# Side-chain changes in a minibinder against a GerMN domain-containing protein

The target is a GerMN domain-containing protein from Micrococcaceae, or possibly one domain of it: MATSASVTLFFIAEGDAGTSGPAVGCGDSAISVTSQTVTYTDPVEGALRTLLANHAAHIGQSGLRNALADARLIVDSVDRSGTTITAHLSGTLSLAGECDIPRVEQQLLLTAQQAAGTTVAITINGKTLTEALSLK

The starting design is a 74-residue minibinder: SKEDKWIFSFFNKLRKRVERFFRRALKQGKISKKKFKRLMRKVKRITKKFKKEYKDPEERHKLYAQLFQLFFEV

Modelled complex:
């Protein structure tokens, strides 16, 4: 059964030291943005797919940064069978620098958790989010 | 205070960017005069509430999100 509704996406306001939203590592803030109407069966899947479909490095004239712009990730599944909801993603992730680690992390986690109303764990290619974001 | 100065500086920079964006949109014919006036009233209301509530981080963050959202109403 499909739902048609907006979802809340999180993007990055750079350099305001957490003034405008939840703090993100390198002196940034996470900022929520309401999407257009989208169709989904699972709200976590819907929110993450909508976020990941955006490949613009900056979001319109707002100047908000999208650290996921160069990522090519898909949502394989959302597992609700355990005590923690887990979203399983696959694909490629491209990080421009070390500050993109907390940016990508918070964009994914805040978007998923807003849709779920609770904690969501994320895997990428079978690895935890922390492992997947490790620079090598 | 230094923290207050930081907070107002960031808010005012964003507010001015939003206002410039709306003025440009009006000049380019992307929005009507009626819509422009409505959007500017929203900026005014957000600014007024920000001056009252900025010390409460939860309310401050809501107001910033509302201000950022205005870019998407054009």
């Amino acid at each position: 059964m499909a739902t048609s509704a907006s979802v809340t996406l999180f993007f990055i306001a750079e350099g305001d030291a957490g003034t405008s939203g939840p703090a993100v590592g390198c002196g940034d803030s996470a900022i929520s943005v309401t999407s257009q109407t989208v169709t989904y069966t699972d709200p976590v899947e819907g929110a993450l797919r909508t976020l990941l479909a955006n490949h613009a490095a900056h979001i319109g004239q707002s100047g908000l940064r999208n650290a996921l712009a160069d990522a090519r990730l898909i949502v394989d599944s959302v597992d609700r069978s355990g005590t923690t909801i887990t979203a399983h993603l696959s694909g490629t992730l491209s990080l421009a620098g070390e500050c993109d680690i907390p940016r990508v992390e918070q964009q994914l986690l805040l978007t998923a958790q807003q849709a779920a109303g609770t904690t969501v764990a994320i895997t990428i290619n079978g690895k935890t989010l922390t492992e997947a974001l490790s620079l090598k | 205070s230094k923290e207050d100065k930081w907070i107002f500086s960031f808010f005012n920079k964003l507010r001015k960017r939003v206002e410039r964006f709306f003025r440009r949109a009006l000049k380019q014919g992307k929005i009507s005069k009626k819509k422009f006036k409505r959007l500017m009233r929203k900026v005014k209301r957000i600014t007024k509430k920000f001056k009252k509530e900025y010390k409460d981080p939860e309310e401050r963050h809501k107001l910033y999100a509302q201000l950022f959202q205005l870019f998407f109403e054009v």

The site combines two target loops, D16 to P22 and I59 to L64, with strand residues A13 and I31 to T34. The first loop is rich in small residues that leave its backbone accessible, while the target's A13, I31, V33, I59 and L64 offer a hydrophobic surface. The binder meets this site with helices 1 and 3.

All structures and changes in binding described here are computed, and none is measured. Each mutant is made from, and compared with, the best design so far, called the incumbent. Residues belong to the binder unless identified as the target's.

1. F71M is predicted to destabilize the complex greatly. In helix 3, F71 rests against target Q61 and S62, and with methionine there the model cannot place the binder reliably. Methionine is still hydrophobic, so the loop may need the broad, rigid face of a ring.

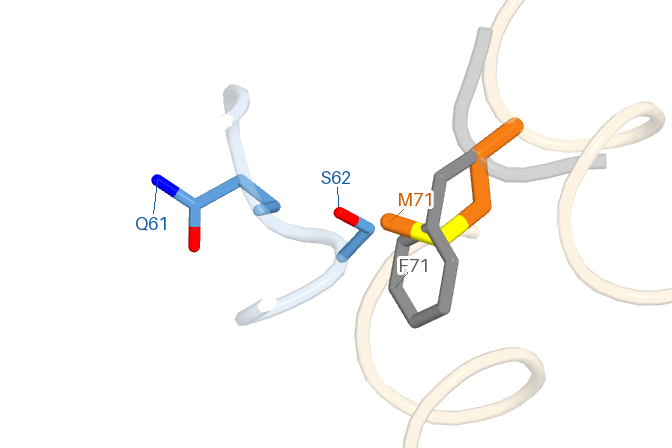
F71M, laid onto the earlier design's pose, with the old side chain in gray, the new one in orange and target Q61 and S62 in blue. Throughout, dashed lines are the polar contacts of just the one model drawn; the text goes by what most predictions agree on, which may be fewer bonds.

2. With Y64L, computed binding goes down. The helix 3 tyrosine lies against target T19 and S20, whereas the leucine mutant has no dependable bound position. A shorter, branched side chain probably covers this stretch of loop less well than a flat ring.

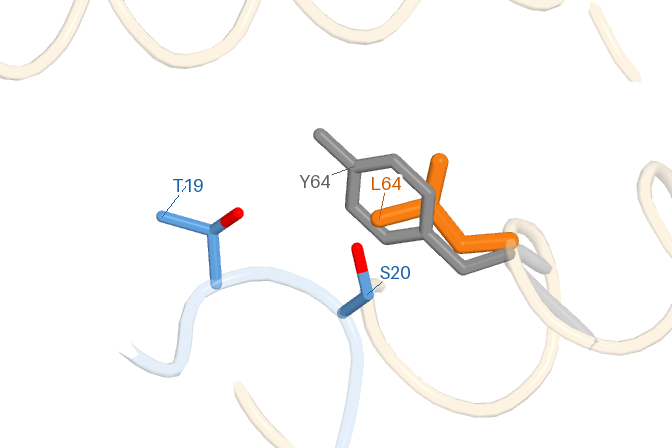
Y64L beside target T19 and S20.

3. R23K is predicted to be neutral. Neither arginine nor lysine makes lasting contact with the target from this helix 1 position, and the positive charge is preserved. The starting design remains the incumbent.

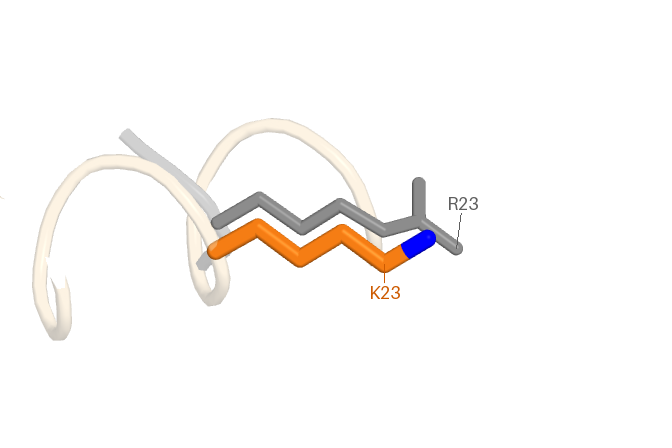
R23K, with no target residue near enough to draw.

4. For H61L, the predicted effect is strongly negative. H61, in helix 3, fits against target S20 and G21, and leucine leaves the binding geometry uncertain. A purely hydrophobic group may be a poor partner for the polar backbone accessible there.

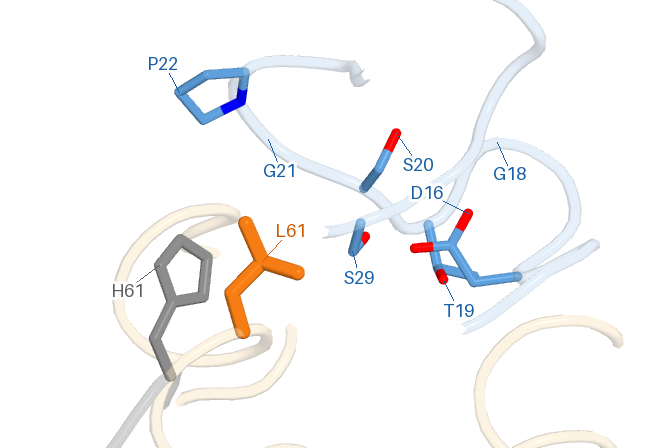
H61L with the target loop from G18 to P22, plus target D16 and S29.

5. F71V makes the design much less likely to bind, by the model. The ring that lay against target Q61 and S62 is gone, and no convincing complex emerges. Valine is short and favors helices less, but methionine's similar result suggests that losing the ring is the shared problem.

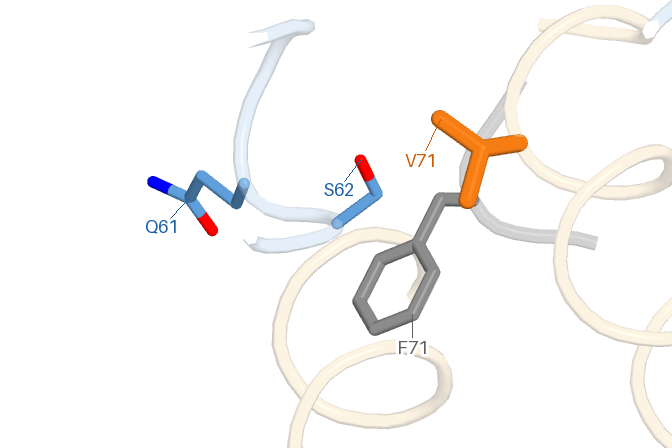
F71V next to target Q61 and S62.

6. R17A is predicted to be deleterious. From helix 1, arginine donates a hydrogen bond to the backbone of target S62. Alanine has neither the reach nor the donor group, which may be why the mutant's placement becomes uncertain.

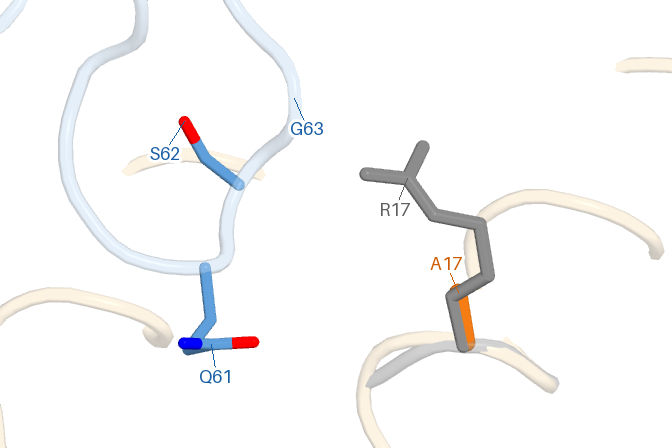
R17A near target Q61, S62 and G63.

7. Computed binding drops sharply with H61N. Histidine sat against target S20 and G21, but with asparagine the model settles on no clear arrangement. Polarity alone seems insufficient here, and the size and shape of the histidine ring may matter too.

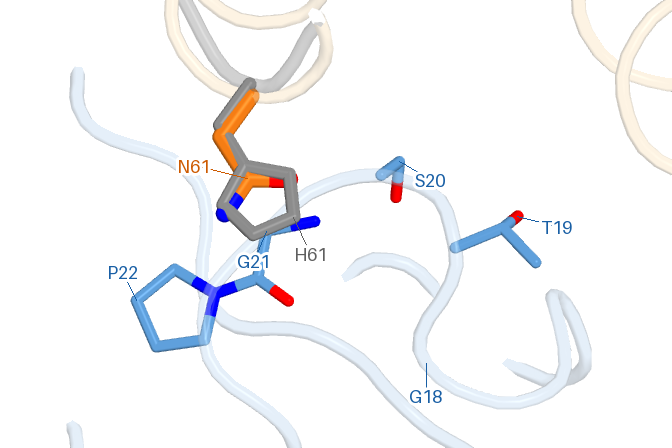
H61N alongside target residues G18 to P22.

8. Y64S+F68S is predicted to destabilize the complex severely. These helix 3 rings cover different patches, Y64 at target T19 and S20, and F68 at target A13, I31 and L64. Small, polar serines presumably leave those surfaces uncovered, and no reliable complex is found. The loss cannot be apportioned between the mutations.

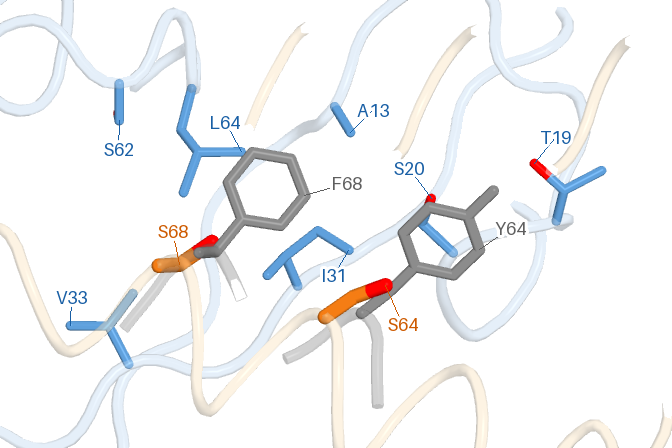
Y64S+F68S among target A13, T19, S20, I31 and L64.

9. F68Y is predicted to stabilize the complex greatly. Tyrosine stays against target I31 and L64 but gives up target A13, while H61 gains contact with target P22. The ring preserves hydrophobic packing, and the added hydroxyl may shift how the helix sits, although no hydrogen bond from it is seen. This mutant becomes the incumbent.

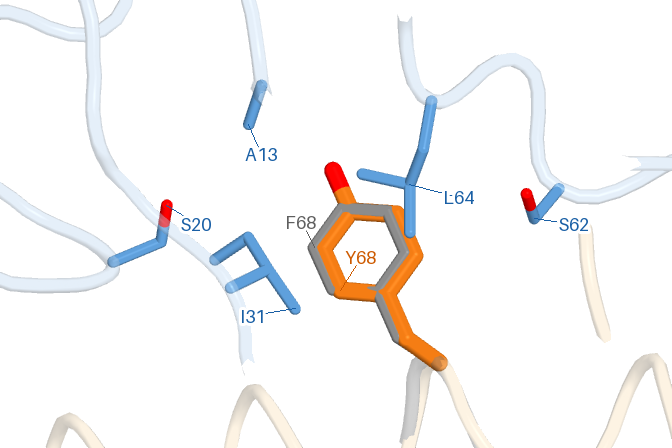
F68Y with target A13, S20, I31, S62 and L64.

10. The predicted effect of F71T is strongly negative. Without phenylalanine against target Q61 and S62, the binder again lacks a well-defined position. Threonine, valine and methionine differ in polarity and shape yet all fare badly, which points to a need for the aromatic face.

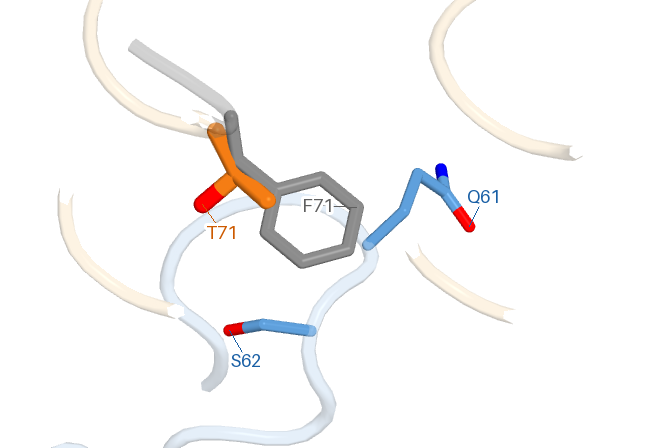
F71T beside target Q61 and S62.

11. H61Q sends computed binding far down. Glutamine still meets target S20 and G21 and even hydrogen bonds to the latter's backbone, but it loses target P22. In helix 1, I7 also parts from target T19, and F10 from target G15. The new hydrogen bond apparently cannot repay the looser fit along the loop.

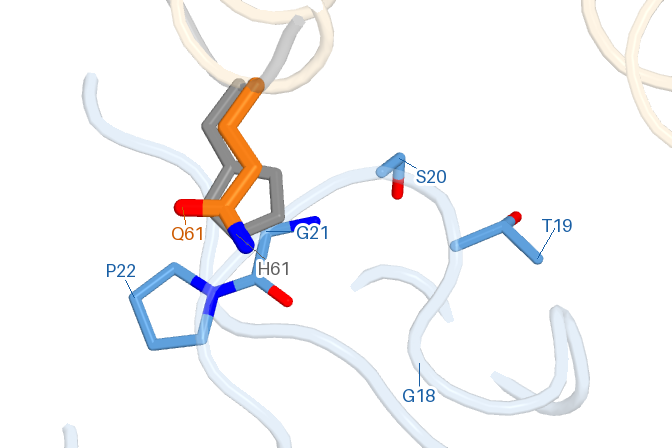
H61Q against the target loop from G18 to P22.

12. R60H is predicted to be highly deleterious. At this helix 3 position, histidine retains arginine's hydrogen bond to the backbone of target T19, and H61 gains a bond to the same residue's backbone. However, H61 loses target P22 and F10 loses target G15. The cost may lie in that lost packing, or in giving up arginine's length and charge.

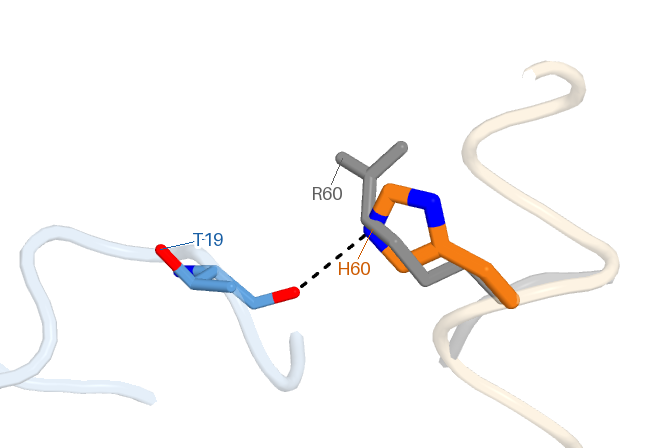
R60H next to target T19.

13. With W6R, the design is more likely to bind, by the model. The helix 1 tryptophan lay against target D16 and A17, whereas arginine only grazes the alanine, and F10 now reaches target T19. Removing bulk may let the helix settle, and a positive charge may suit the nearby target D16, though no salt bridge appears. W6R joins F68Y in the incumbent.

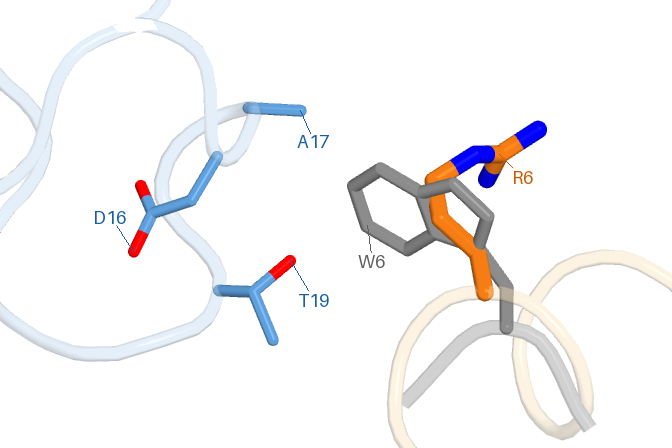
W6R near target D16, A17 and T19.

14. F10A+F71L has a large negative predicted effect. It removes the F10 ring from target D16 and T19 and the F71 ring from target Q61 and S62, leaving no trustworthy bound structure. Earlier results make position 71 a plausible cause, but neither mutation is tested alone.

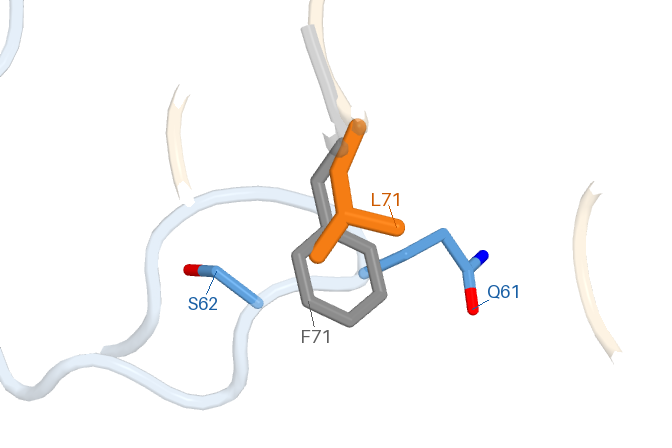
F71L with target Q61 and S62.

15. R60Q is predicted to destabilize the complex. Glutamine merely brushes target T19, where arginine bonded to the backbone. I7 loses target T19 and H61 loses target P22, although H61 gains a hydrogen bond to the backbone of target G18. Both replacements of R60 disturb neighboring contacts, so arginine may help align the binder with this loop.

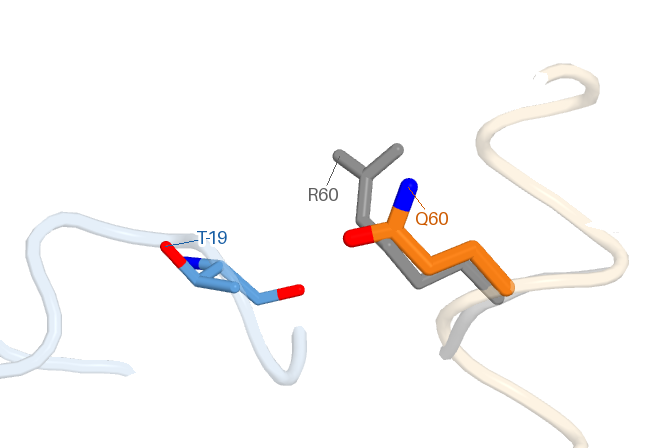
R60Q beside target T19.

16. H61Q, now in the incumbent carrying W6R, is again predicted to be highly deleterious. Glutamine keeps target S20 and G21, this time without the hydrogen bond. Its contact with target P22 disappears as before, as does that of I7 with target T19, supporting the idea that histidine's shape matters.

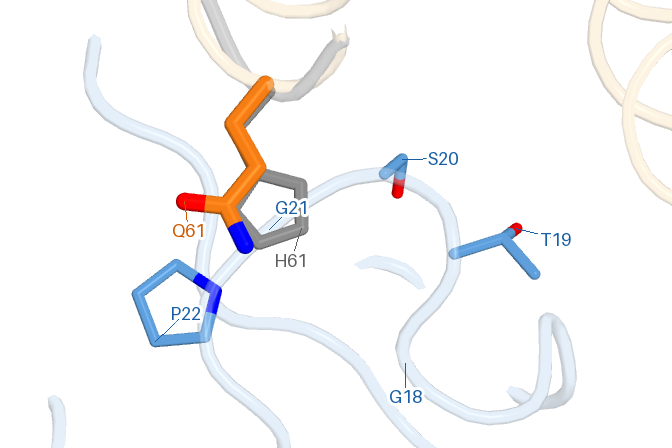
H61Q with target G18, T19, S20, G21 and P22.

17. Computed binding goes up with Y64F. Phenylalanine covers target T19 and S20 as tyrosine did, and H61 gains a hydrogen bond to the backbone of target G18. Read alongside Y64L, this suggests that the ring is the useful part and the hydroxyl a liability, perhaps because it is costly to bury. Y64F is carried forward.

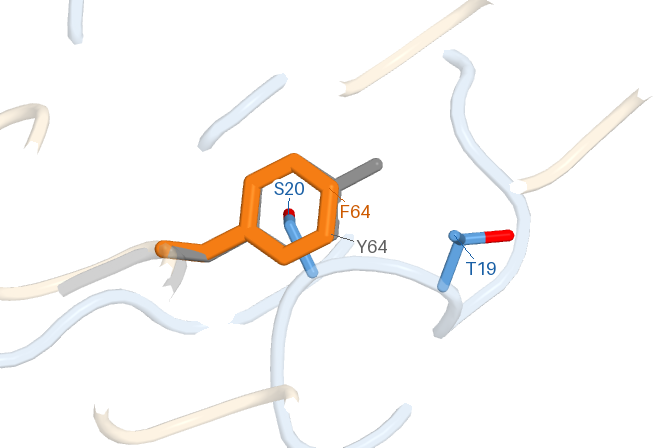
Y64F against target T19 and S20.

18. F10I+F72L is predicted to be beneficial. Isoleucine keeps the contacts with target D16 and T19. In helix 3, L72 retains target I59 but gives up target V33 and S62. Elsewhere, Y68 gains target A13, and R17 loses a hydrogen bond to the backbone of target Q61. Smaller hydrophobic side chains may let Y68 sit closer, but the contacts do not clearly explain the gain, and neither mutation can be credited alone. Both are kept.

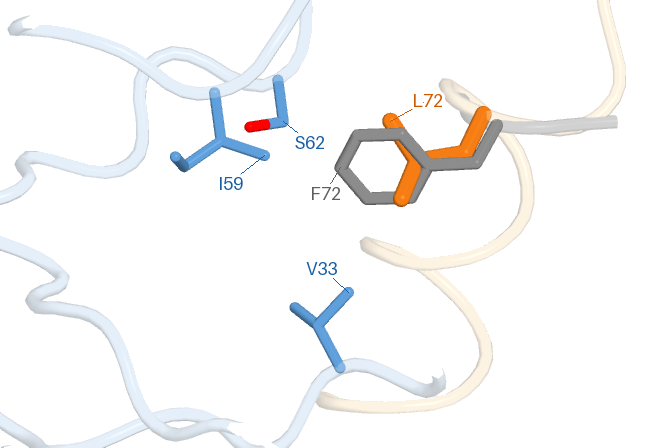
F72L among target V33, I59 and S62.

The best design overall carries W6R+F10I+Y64F+F68Y+F72L, has a confidently modelled interface and is predicted to bind far better than the start. Its sequence is: SKEDKRIFSIFNKLRKRVERFFRRALKQGKISKKKFKRLMRKVKRITKKFKKEYKDPEERHKLFAQLYQLFLEV

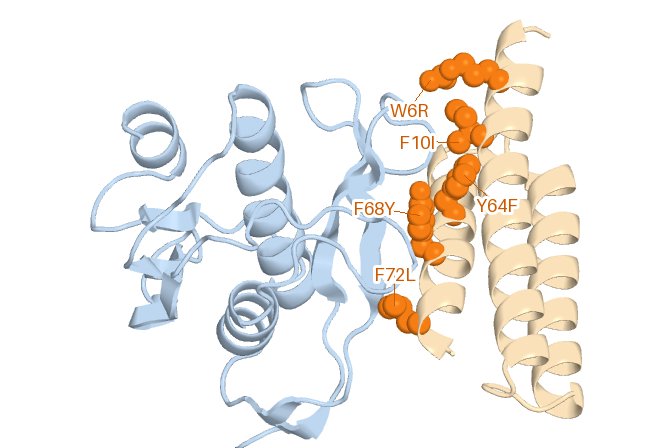
The whole final complex, with the target in pale blue, the binder in pale orange and side chains that differ from the start as orange spheres.

Against this target, the predictions favor a row of rings on helix 3. Histidine suits position 61, where it fits target S20 to P22 and bonds to the loop backbone. Phenylalanine is preferred at 64, over target T19 and S20, and at 71, over target Q61 and S62. Tyrosine is preferred at 68, on the hydrophobic patch of target A13, I31 and L64. The same hydroxyl is thus favored at 68 and disfavored a helical turn away.

Around those rings, the predictions favor arginines at 17 and 60, which reach the backbone of target S62 and T19 respectively. Arginine also does better than tryptophan at 6, and the smaller hydrophobic I10 and L72 are favored as a pair. I7, F21 and Q69 contact the target too, but their preferences are untested.

The changes to avoid, by the model, are removing the rings at 61, 64 or 71 and shortening the arginines at 17 or 60. At these loops, an added hydrogen bond does not rescue predicted binding when the surrounding packing is lost.